# Two Helices on a Greasy Groove: Reading a Binder Interface

The target is a DUF2867 domain-containing protein from Actinomycetes; the sequence shown may be a single domain of it. The binder is a 65-residue minibinder that meets it with two helices.

Target sequence: MRAWTLGAMRPASRLDLFIPKWDMREVHRLRVDAPRDRVMAAVSEVTWGEARVARLLPLLIRNRLPGGEPIIDTFGGLAGALDKQADEFVFGAIDPLTDDAPTVKGLTAVDYRSFAEPGHAKIAFNFRYDRGVLSTETRIAVTDGRSRLKFRVYWALIRFGSGLTRLSMLYAIRRRVLRGG

Starting binder sequence: MSKLLTAYMIENWRQVILMYALKDFLDEHGEGEPDSPAVKLARYLYDILAGEFRRFKRRVREAEQ

Structure prediction before any mutation:
């Protein structure tokens, strides 16, 4: 590790601790010119009602979201909070890819890192603020080769839709910061 | 419907829409043309998308226990 050069070389995302090698990766970035602590507080506070695309999508799929709930709290219910730093929050989940694969829940960060049971996708994503840029990155690693082709097809089908939702979240965070948060 | 499932559907809205469209296509053509390349492809894609959704629903149910 080259800790003494961290300022000159951007620090590796803490996603490297959880999914250092991945099958699929998606990154979205948005410039937010504000102090780090204010941006990351807004990441914690932003609500579903503030994400404009998220307000419209329930009409298309006939479901409702509680508009006042922070998005981060929903992620805490769906995925485990794996890591929280001053400049980066990391969440992770493990999804079964076959009906035979058991559901995985309640993992610690250590157990998540070591998890390797076949028939699963390890999914991790972050919100990170670095030098004026707010970003969210998702990495996915499939735990066996048998499931990988089907997962790649799945990802190809849906990748652009997930980007719209994630960008909507980043814009909502920026609006919250600029509003005087 | 639970907040967790709704949030998943919002995150994966294209999956949901594609699933519904493939299901409608299969309901219309699946029995009459079971061997057509289009029906075979639609069934393959539907099985992938619906499988992911079904397994996620199972995960949500178990988390809410």
């Amino acid at each position: 590790m080259r800790a003494w050069t961290l300022g000159a070389m951007r620090p590796a995302s803490r996603l490297d601790l959880f999914i250092p090698k991945w099958d699929m990766r998606e990154v979205h970035r948005l410039r937010v010119d504000a102090p780090r602590d204010r941006v990351m507080a807004a990441v914690s506070e932003v609500t579903w009602g503030e994400a404009r695309v998220a307000r419209l999508l329930p009409l298309l799929i006939r479901n409702r979201l509680p508009g006042g709930e922070p998005i981060i709290d929903t992620f805490g219910g769906l995925a485990g909070a794996l890591d929280k730093q001053a400049d980066e929050f990391v969440f992770g989940a493990i999804d079964p890819l076959t009906d035979d694969a058991p559901t995985v829940k309640g993992l610690t960060a250590v157990d998540y890192r070591s998890f390797a049971e076949p028939g699963h996708a390890k999914i991790a994503f972050n919100f990170r603020y670095d030098r004026g840029v707010l970003s969210t990155e998702t990495r996915i690693a499939v735990t066996d080769g048998r499931s990988r082709l089907k997962f790649r097809v799945y990802w190809a089908l849906i990748r652009f839709g997930s980007g719209l939702t994630r960008l909507s979240m980043l814009y909502a965070i920026r609006r919250r910061v600029l509003r005087g948060g | 419907m639970s907040k967790l499932l709704t949030a998943y559907m919002i995150e994966n809205w294209r999956q949901v829409i594609l699933m519904y469209a493939l299901k409608d296509f299969l309901d219309e053509h699946g029995e009459g043309e079971p061997d057509s390349p289009a029906v075979k492809l639609a069934r393959y894609l539907y099985d992938i998308l619906a499988g992911e959704f079904r397994r996620f629903k199972r995960r949500v149910r178990e988390a809410e226990q």

The site on the target is mostly helical and largely hydrophobic, with Trp48, Leu57, Leu78, Val153, Tyr154 and Leu157 among its residues. Polar and charged groups border it: Asn63 and Glu69 on one side, Arg166 on another, and the stretch from Asp95 to Lys105. Binder helix 1 carries residues 3 to 18 of the starting interface, and helix 2 carries residues 44 to 62.

Every structure and every binding outcome here is computed, not measured, and may be mistaken. Each mutant is compared with the incumbent, the best design so far.

## Helix 2 beside the target's Asp95–Thr103 stretch

Can methionine stand in for two arginines, in the mutant Arg55Met plus Arg59Met? In the incumbent, Arg55 hydrogen-bonds to the backbone of target Pro96 and Leu97 and forms a salt bridge with Asp99. Arg59 hydrogen-bonds to the backbone of Leu78 and pairs with Asp95.

Result: The mutant is predicted to weaken binding, so the incumbent stays. The model gives no trustworthy placement for either methionine. A likely reason is that methionine has no charge to offer the two aspartates, though the pair doesn't show which loss matters more.

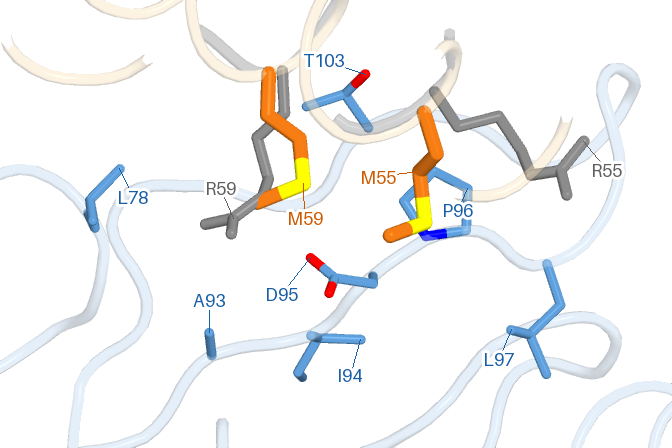
Close-up of Arg55Met and Arg59Met, laid onto the earlier design's pose, near target Leu78, Asp95, Pro96, Leu97 and Thr103; the old side chains are gray, the new ones orange and the target's residues blue. The close-ups each come from a single predicted structure, whose polar contacts are dashed; the text follows the consensus of the predictions, so the two can differ.

What do Met9Arg and Glu52Met do together? Met9, on helix 1, touches target Ile61 and Asn63. Glu52, on helix 2, lies against Tyr154.

Result: Predicted affinity rises, and this mutant becomes the incumbent. Arg9 now hydrogen-bonds to Asn63, while Met52 reaches both Leu97 and Tyr154. Contacts from Met1 to Asn63 and from Ala7 to Trp48 disappear. Uncharged methionine probably suits Leu97 and Tyr154 better than glutamate does, but the credit can't be divided between the two substitutions.

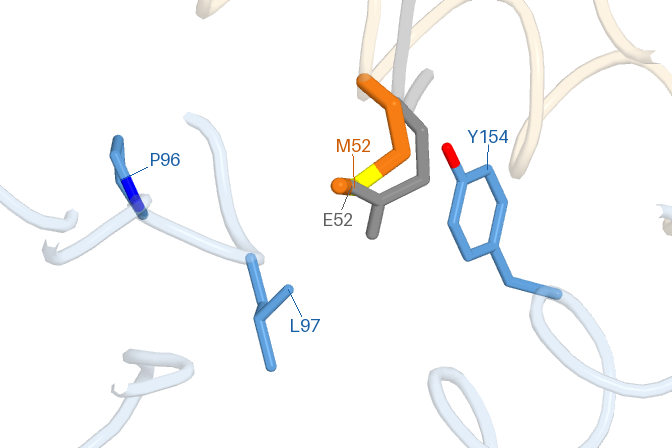
Close-up of Glu52Met with target Pro96, Leu97 and Tyr154.

Does a polar but uncharged side chain serve at position 55, in Tyr8Met plus Arg55Gln? Tyr8, on helix 1, makes only faint contact with target Leu78 and Tyr154. Arg55 keeps its backbone hydrogen bonds to Pro96 and Leu97 and its salt bridge with Asp99.

Result: There is a predicted loss, and the incumbent stays. Neither new residue has a dependable modelled position. Glutamine can hydrogen-bond but carries no charge for Asp99, which may explain the drop; the part played by Tyr8Met is unknown.

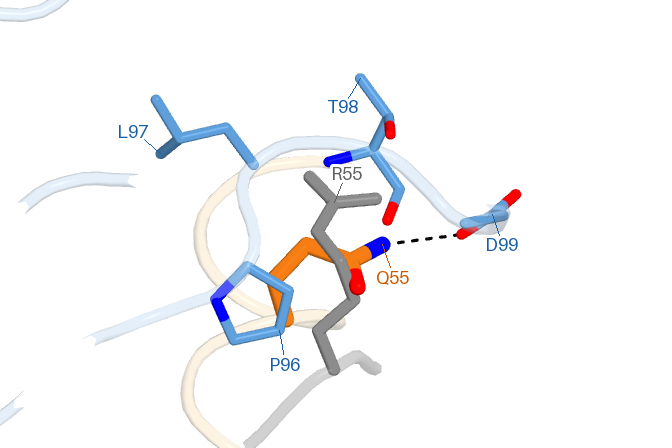
Close-up of Arg55Gln with target Pro96, Leu97, Thr98 and Asp99.

## The first turns of helix 1

How does Leu4His, alone, compare? Leu4 sits against target Gly77.

Result: Predicted binding is essentially unchanged, and the incumbent stays. His4 hydrogen-bonds to the backbone of Thr74 and touches Thr74 and Leu78. Ala7 also meets Trp48, and Ile10 meets Ala54. The new polar contact perhaps offsets the loss of a more hydrophobic side chain.

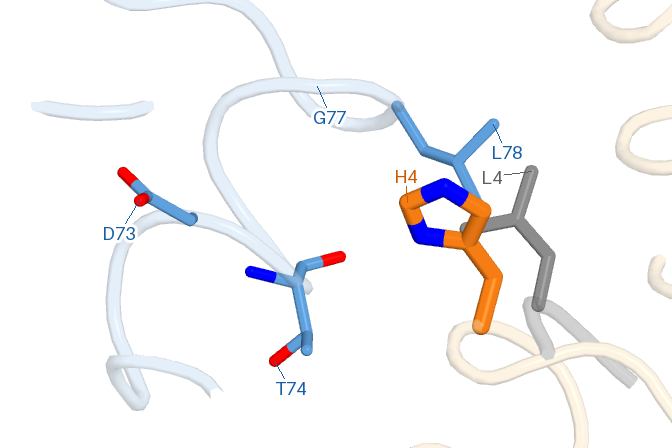
Close-up of Leu4His with target Asp73, Thr74, Gly77 and Leu78.

What follows from Ile10Val combined with Arg59Glu? Ile10 nestles against target Ile61 and Leu65. Arg59, on helix 2, pairs with Asp95, hydrogen-bonds to the backbone of Leu78 and touches Thr103.

Result: Predicted affinity falls sharply, and the incumbent stays. No reliable contacts can be read for either substitution. Glutamate puts a negative charge where arginine faced Asp95, so repulsion is a plausible cause, but the smaller valine could also contribute.

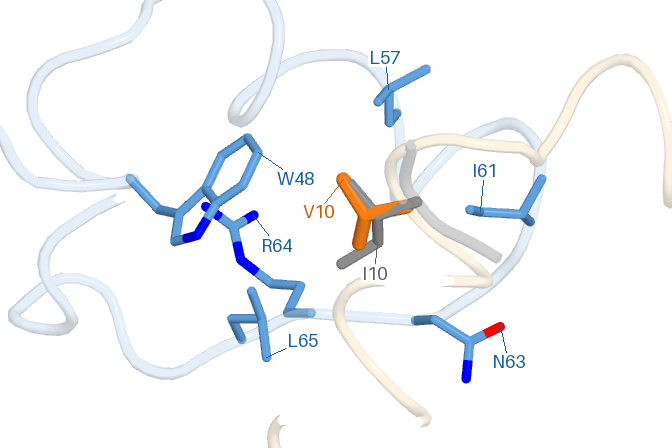
Close-up of Ile10Val, laid onto the earlier design's pose, with target Trp48, Leu57, Ile61, Asn63, Arg64 and Leu65.

Does the hydroxyl of Tyr8 matter? Tyr8Phe removes it and keeps the ring. The tyrosine only grazes target Leu78 and Tyr154.

Result: The prediction barely moves, and the incumbent stays. Phe8 grazes Leu78 alone, and Ala7 picks up Thr74. With so little contact before or after, the hydroxyl seems to contribute little.

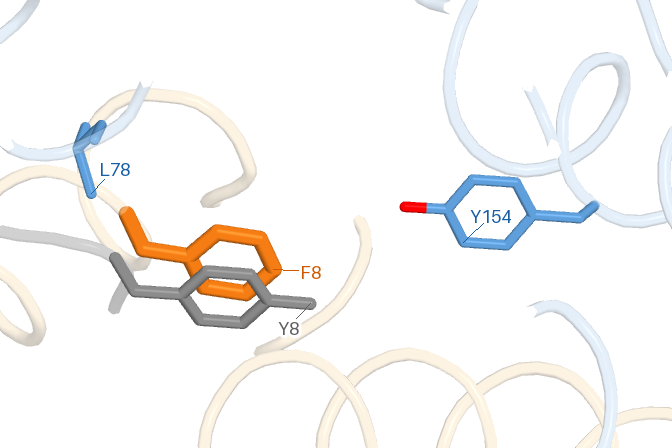
Close-up of Tyr8Phe with target Leu78 and Tyr154.

What if charge is reversed on both helices, through Glu11Lys and Arg59Glu? Glu11, on helix 1, forms a salt bridge with target Arg166; Arg59, on helix 2, forms one with Asp95.

Result: The mutant is predicted to weaken binding by a wide margin, and the incumbent stays. Its contacts can't be modelled with confidence. Each substitution sets like charge against like, a probable source of repulsion, though the two effects aren't separated.

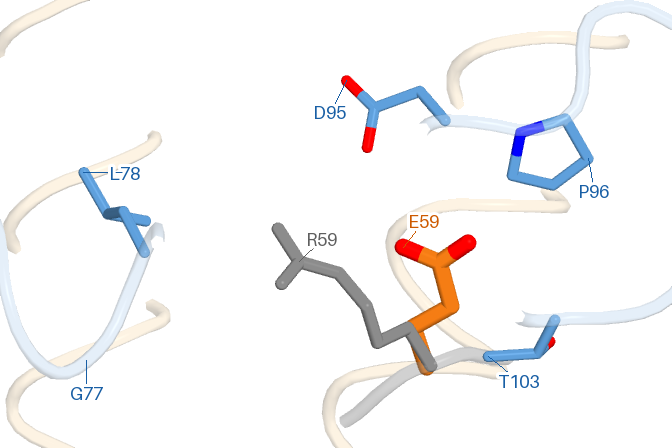
Close-up of Arg59Glu, laid onto the earlier design's pose, with target Gly77, Leu78, Asp95, Pro96 and Thr103.

## The middle of helix 1, facing Phe160 and Gly161

Which suits position 14 better, a long charged side chain or an aromatic one? In Arg14Phe, the arginine being replaced hydrogen-bonds to the backbone of target Ile158 and Gly161 and touches Ser162.

Result: The substitution is predicted to strengthen binding, and the mutant becomes the incumbent. Phe14 lies against Phe160 and Gly161; nearby, Ala7 gains Thr74, Trp13 gains Val53 and Gln15 gains Ile158. Because this is a single substitution, the gain belongs to it. Hydrophobic contact here appears to outweigh the lost hydrogen bonds.

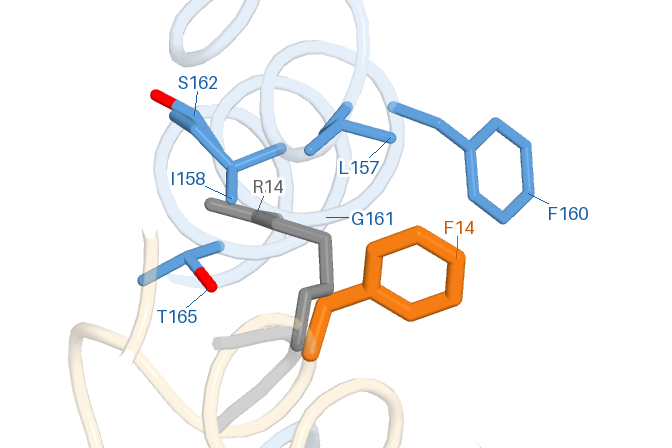
Close-up of Arg14Phe with target Leu157, Ile158, Phe160, Gly161, Ser162 and Thr165.

What happens when Trp13Ser shrinks one helix while Leu49Phe enlarges the other? Trp13 touches target Val53, Leu57, Gly161 and Leu164 and hydrogen-bonds to Thr165. Leu49, on helix 2, contacts Tyr154 and Leu157.

Result: Predicted affinity falls, and the incumbent stays. Ser13 reaches only Leu57 and Pro58, whereas Phe49 keeps its neighbors and adds Ile158. Arg59 also loses its salt bridge with Asp95, gaining a hydrogen bond to the backbone of Gly77. The small, polar serine probably leaves hydrophobic surface uncovered, but Leu49Phe may share the blame.

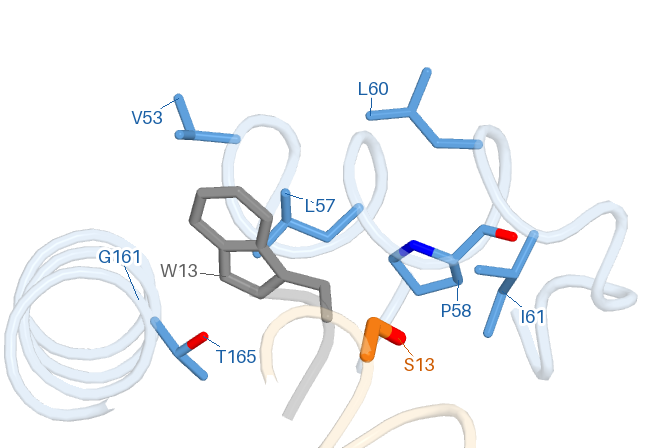
Close-up of Trp13Ser with target Val53, Leu57, Pro58, Leu60, Ile61, Gly161 and Thr165.

Does position 14 need a ring? Phe14Leu tests this alone, replacing the side chain that touches target Phe160 and Gly161.

Result: No real change is predicted, and the incumbent stays. Leu14 keeps Gly161 but not Phe160, while Trp13 gains a hydrogen bond to the backbone of Gly161. A hydrophobic side chain seems sufficient here, aromatic or not.

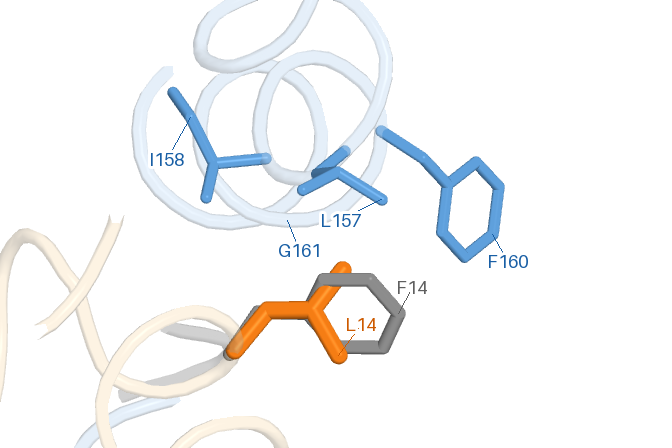
Close-up of Phe14Leu with target Leu157, Ile158, Phe160 and Gly161.

How does a triple mutant, Trp13Ile with Phe14Tyr and Arg59Tyr, fare? Trp13 spans target Val53, Leu57, Gly161 and Leu164 and hydrogen-bonds to Thr165. Phe14 touches Phe160 and Gly161, and Arg59 pairs with Asp95 beside Thr103.

Result: There is a predicted loss, and the incumbent stays. Ile13 meets only Leu57 and Leu60. Tyr14 retains both of Phe14's contacts, and Tyr59 hydrogen-bonds to the backbone of Gly77 while touching Thr103 and Lys105. The backbone of Ile10 also hydrogen-bonds to Thr165. The missing charge opposite Asp95 is one likely factor, but three substitutions can't be untangled.

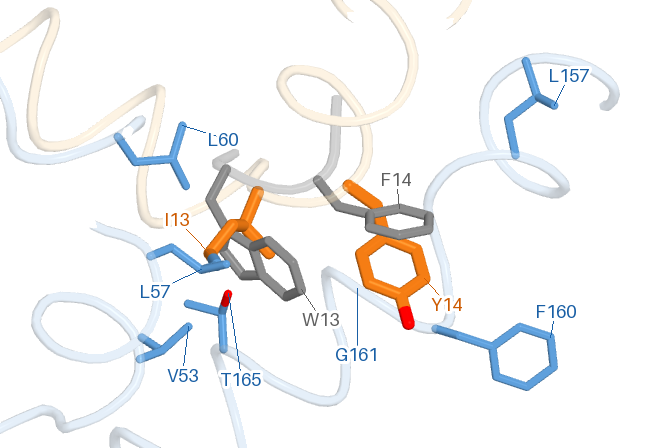
Close-up of Trp13Ile and Phe14Tyr with target Val53, Leu57, Leu60, Leu157, Phe160, Gly161 and Thr165.

## Arg54 and Arg58 on helix 2

Can hydrophobic residues replace this pair, as Arg54Leu plus Arg58Phe? Arg54 forms a salt bridge with target Asp99. Arg58 hydrogen-bonds to Thr103 and to the backbone of Asp99 and Ala101.

Result: The mutant is predicted to weaken binding, and the incumbent stays. Neither new side chain holds a lasting contact with the target, and hydrogen bonds from Arg55 to the Pro96 backbone and from Glu62 to Thr103 vanish too. Leucine and phenylalanine side chains can't supply the lost polar interactions.

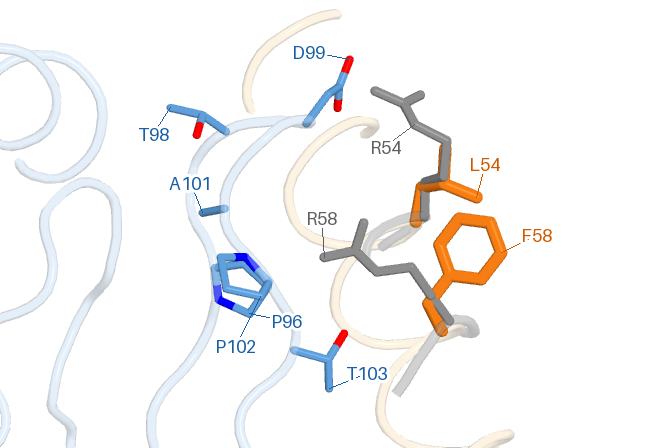
Close-up of Arg58Phe and Arg54Leu with target Pro96, Thr98, Asp99, Ala101, Pro102 and Thr103.

Does a differently shaped hydrophobic residue alter the picture, in Arg54Ile plus Arg58Phe? The arginines start with the same partners: Asp99 for Arg54, and Thr103 with the Asp99 and Ala101 backbone for Arg58.

Result: Predicted affinity again falls, and the incumbent stays. Ile54 and Phe58 find no stable partner, and the same Arg55 and Glu62 hydrogen bonds are lost. Lost polarity remains the likely explanation, shared between the two positions.

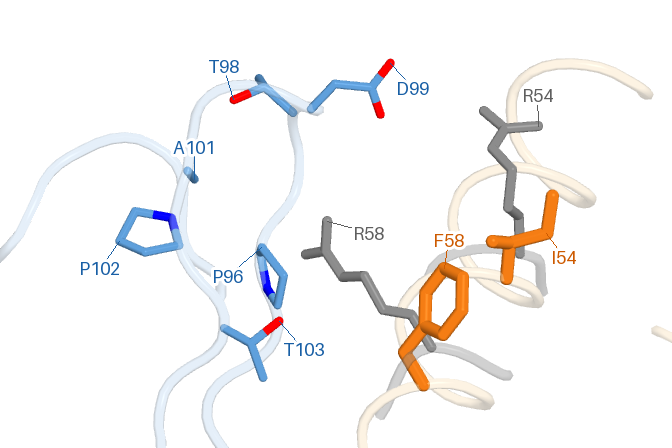
Close-up of Arg58Phe and Arg54Ile with target Pro96, Thr98, Asp99, Ala101, Pro102 and Thr103.

## Hydrophobic contacts along both helices

What does Tyr44Phe do alongside Phe14Leu? Tyr44, on helix 2, sits against target Val153; Phe14, on helix 1, touches Phe160 and Gly161.

Result: Predicted binding holds level, and the incumbent stays. Leu14 meets Ile158 and Gly161, while Phe44 only brushes Val153. Arg9 gains contact with Asn63, and Trp13 gains a hydrogen bond to the Gly161 backbone. The Tyr44 hydroxyl has no recorded polar partner on the target, which may be why its removal costs little.

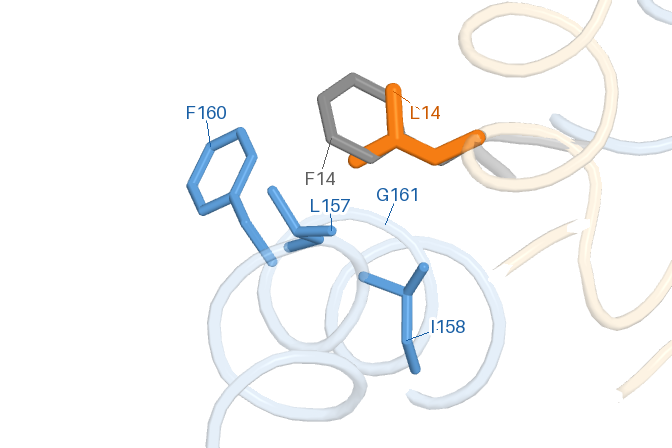
Close-up of Phe14Leu with target Leu157, Ile158, Phe160 and Gly161.

What if two leucines become aromatic, through Leu4Phe and Leu45Phe? Leu4, on helix 1, touches target Leu78. Leu45, on helix 2, touches Leu157.

Result: A predicted gain makes this mutant the incumbent. Phe4 lies against Thr74 and Gly77, Phe45 covers Val153 as well as Leu157, and Glu11 now touches Trp48. The larger hydrophobic side chains probably cover more of the surface, although the pair doesn't reveal which one helps more.

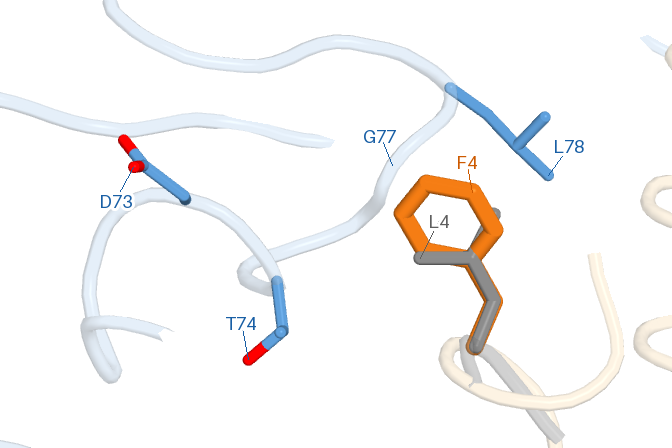
Close-up of Leu4Phe with target Asp73, Thr74, Gly77 and Leu78.

How do Thr6Ile, Val16Phe and Gly32Glu act together? Thr6 touches target Pro66. Val16 and Gly32 have no steady contact with the target.

Result: The mutant is predicted to strengthen binding and becomes the incumbent. Ile6 contacts Asn63 and Pro66, Phe16 just reaches Leu60, and Glu32 still touches nothing. Contacts from Gln15 to Tyr154 and from Ile17 to Leu60 are lost. Ile6's added hydrophobic surface may help, but these contacts don't fully explain the gain or assign it.

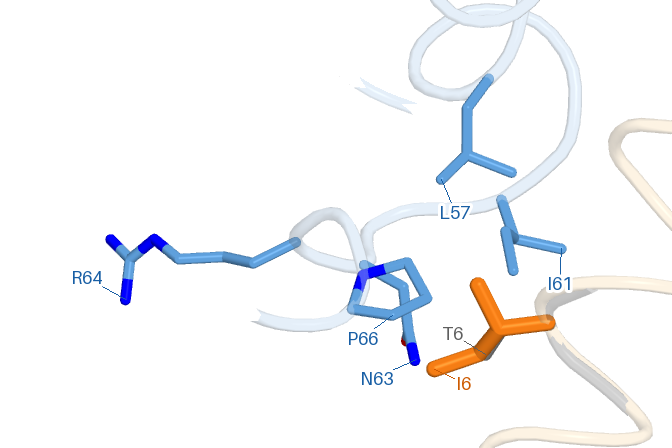
Close-up of Thr6Ile with target Leu57, Ile61, Asn63, Arg64 and Pro66.

What do Phe45Tyr and Arg58Val change on helix 2? Phe45 rests on target Val153 and Leu157, and Arg58 hydrogen-bonds to Thr103 and the backbone of Asp99 and Ala101.

Result: Predicted affinity drops steeply, and the incumbent stays. Neither replacement can be placed with confidence. Valine's side chain can't form arginine's hydrogen bonds, a likely contributor, while the effect of Phe45Tyr stays unresolved.

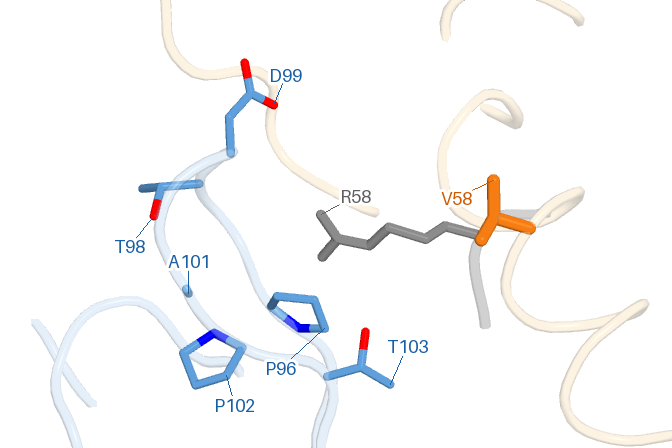
Close-up of Arg58Val with target Pro96, Thr98, Asp99, Ala101, Pro102 and Thr103.

## The complete interface

The overall best is the mutant carrying Thr6Ile, Val16Phe and Gly32Glu on top of the earlier retained substitutions: Met9Arg, Glu52Met, Arg14Phe, Leu4Phe and Leu45Phe. Its predicted affinity is far above that of the starting design.

Final binder sequence: MSKFLIAYRIENWFQFILMYALKDFLDEHGEEEPDSPAVKLARYFYDILAGMFRRFKRRVREAEQ

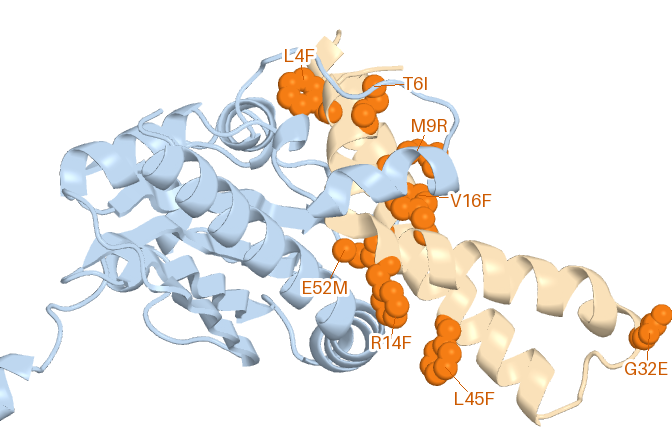
The whole final complex, with the target pale blue, the binder pale orange and the side chains that differ from the start shown as orange spheres.

## What this target wants from a binder

The predictions favor a hydrophobic core flanked by well-placed charge. On helix 1, position 14 wants a hydrophobic side chain: phenylalanine beats arginine, and leucine does as well as phenylalanine. Tryptophan at 13 is the favored choice, since both mutants that replace it lose, though always with other changes. Phenylalanine at 4 and 45, isoleucine at 6 and methionine at 52 all belong to winning combinations, so their individual worth is less certain.

On helix 2, the predictions favor keeping arginine at 54, 55, 58 and 59, facing Asp99, the nearby backbone, Thr103 and Asp95. Every mutant that replaces any of them is predicted to bind less well, but each changes more than one residue. Glu11 opposite Arg166 also looks worth keeping, with the same caution.

What to avoid, on this evidence, is negative charge near Asp95, positive charge near Arg166, and hydrophobic replacements for the helix 2 arginines. Positions 8 and 44 appear tolerant of losing a tyrosine hydroxyl.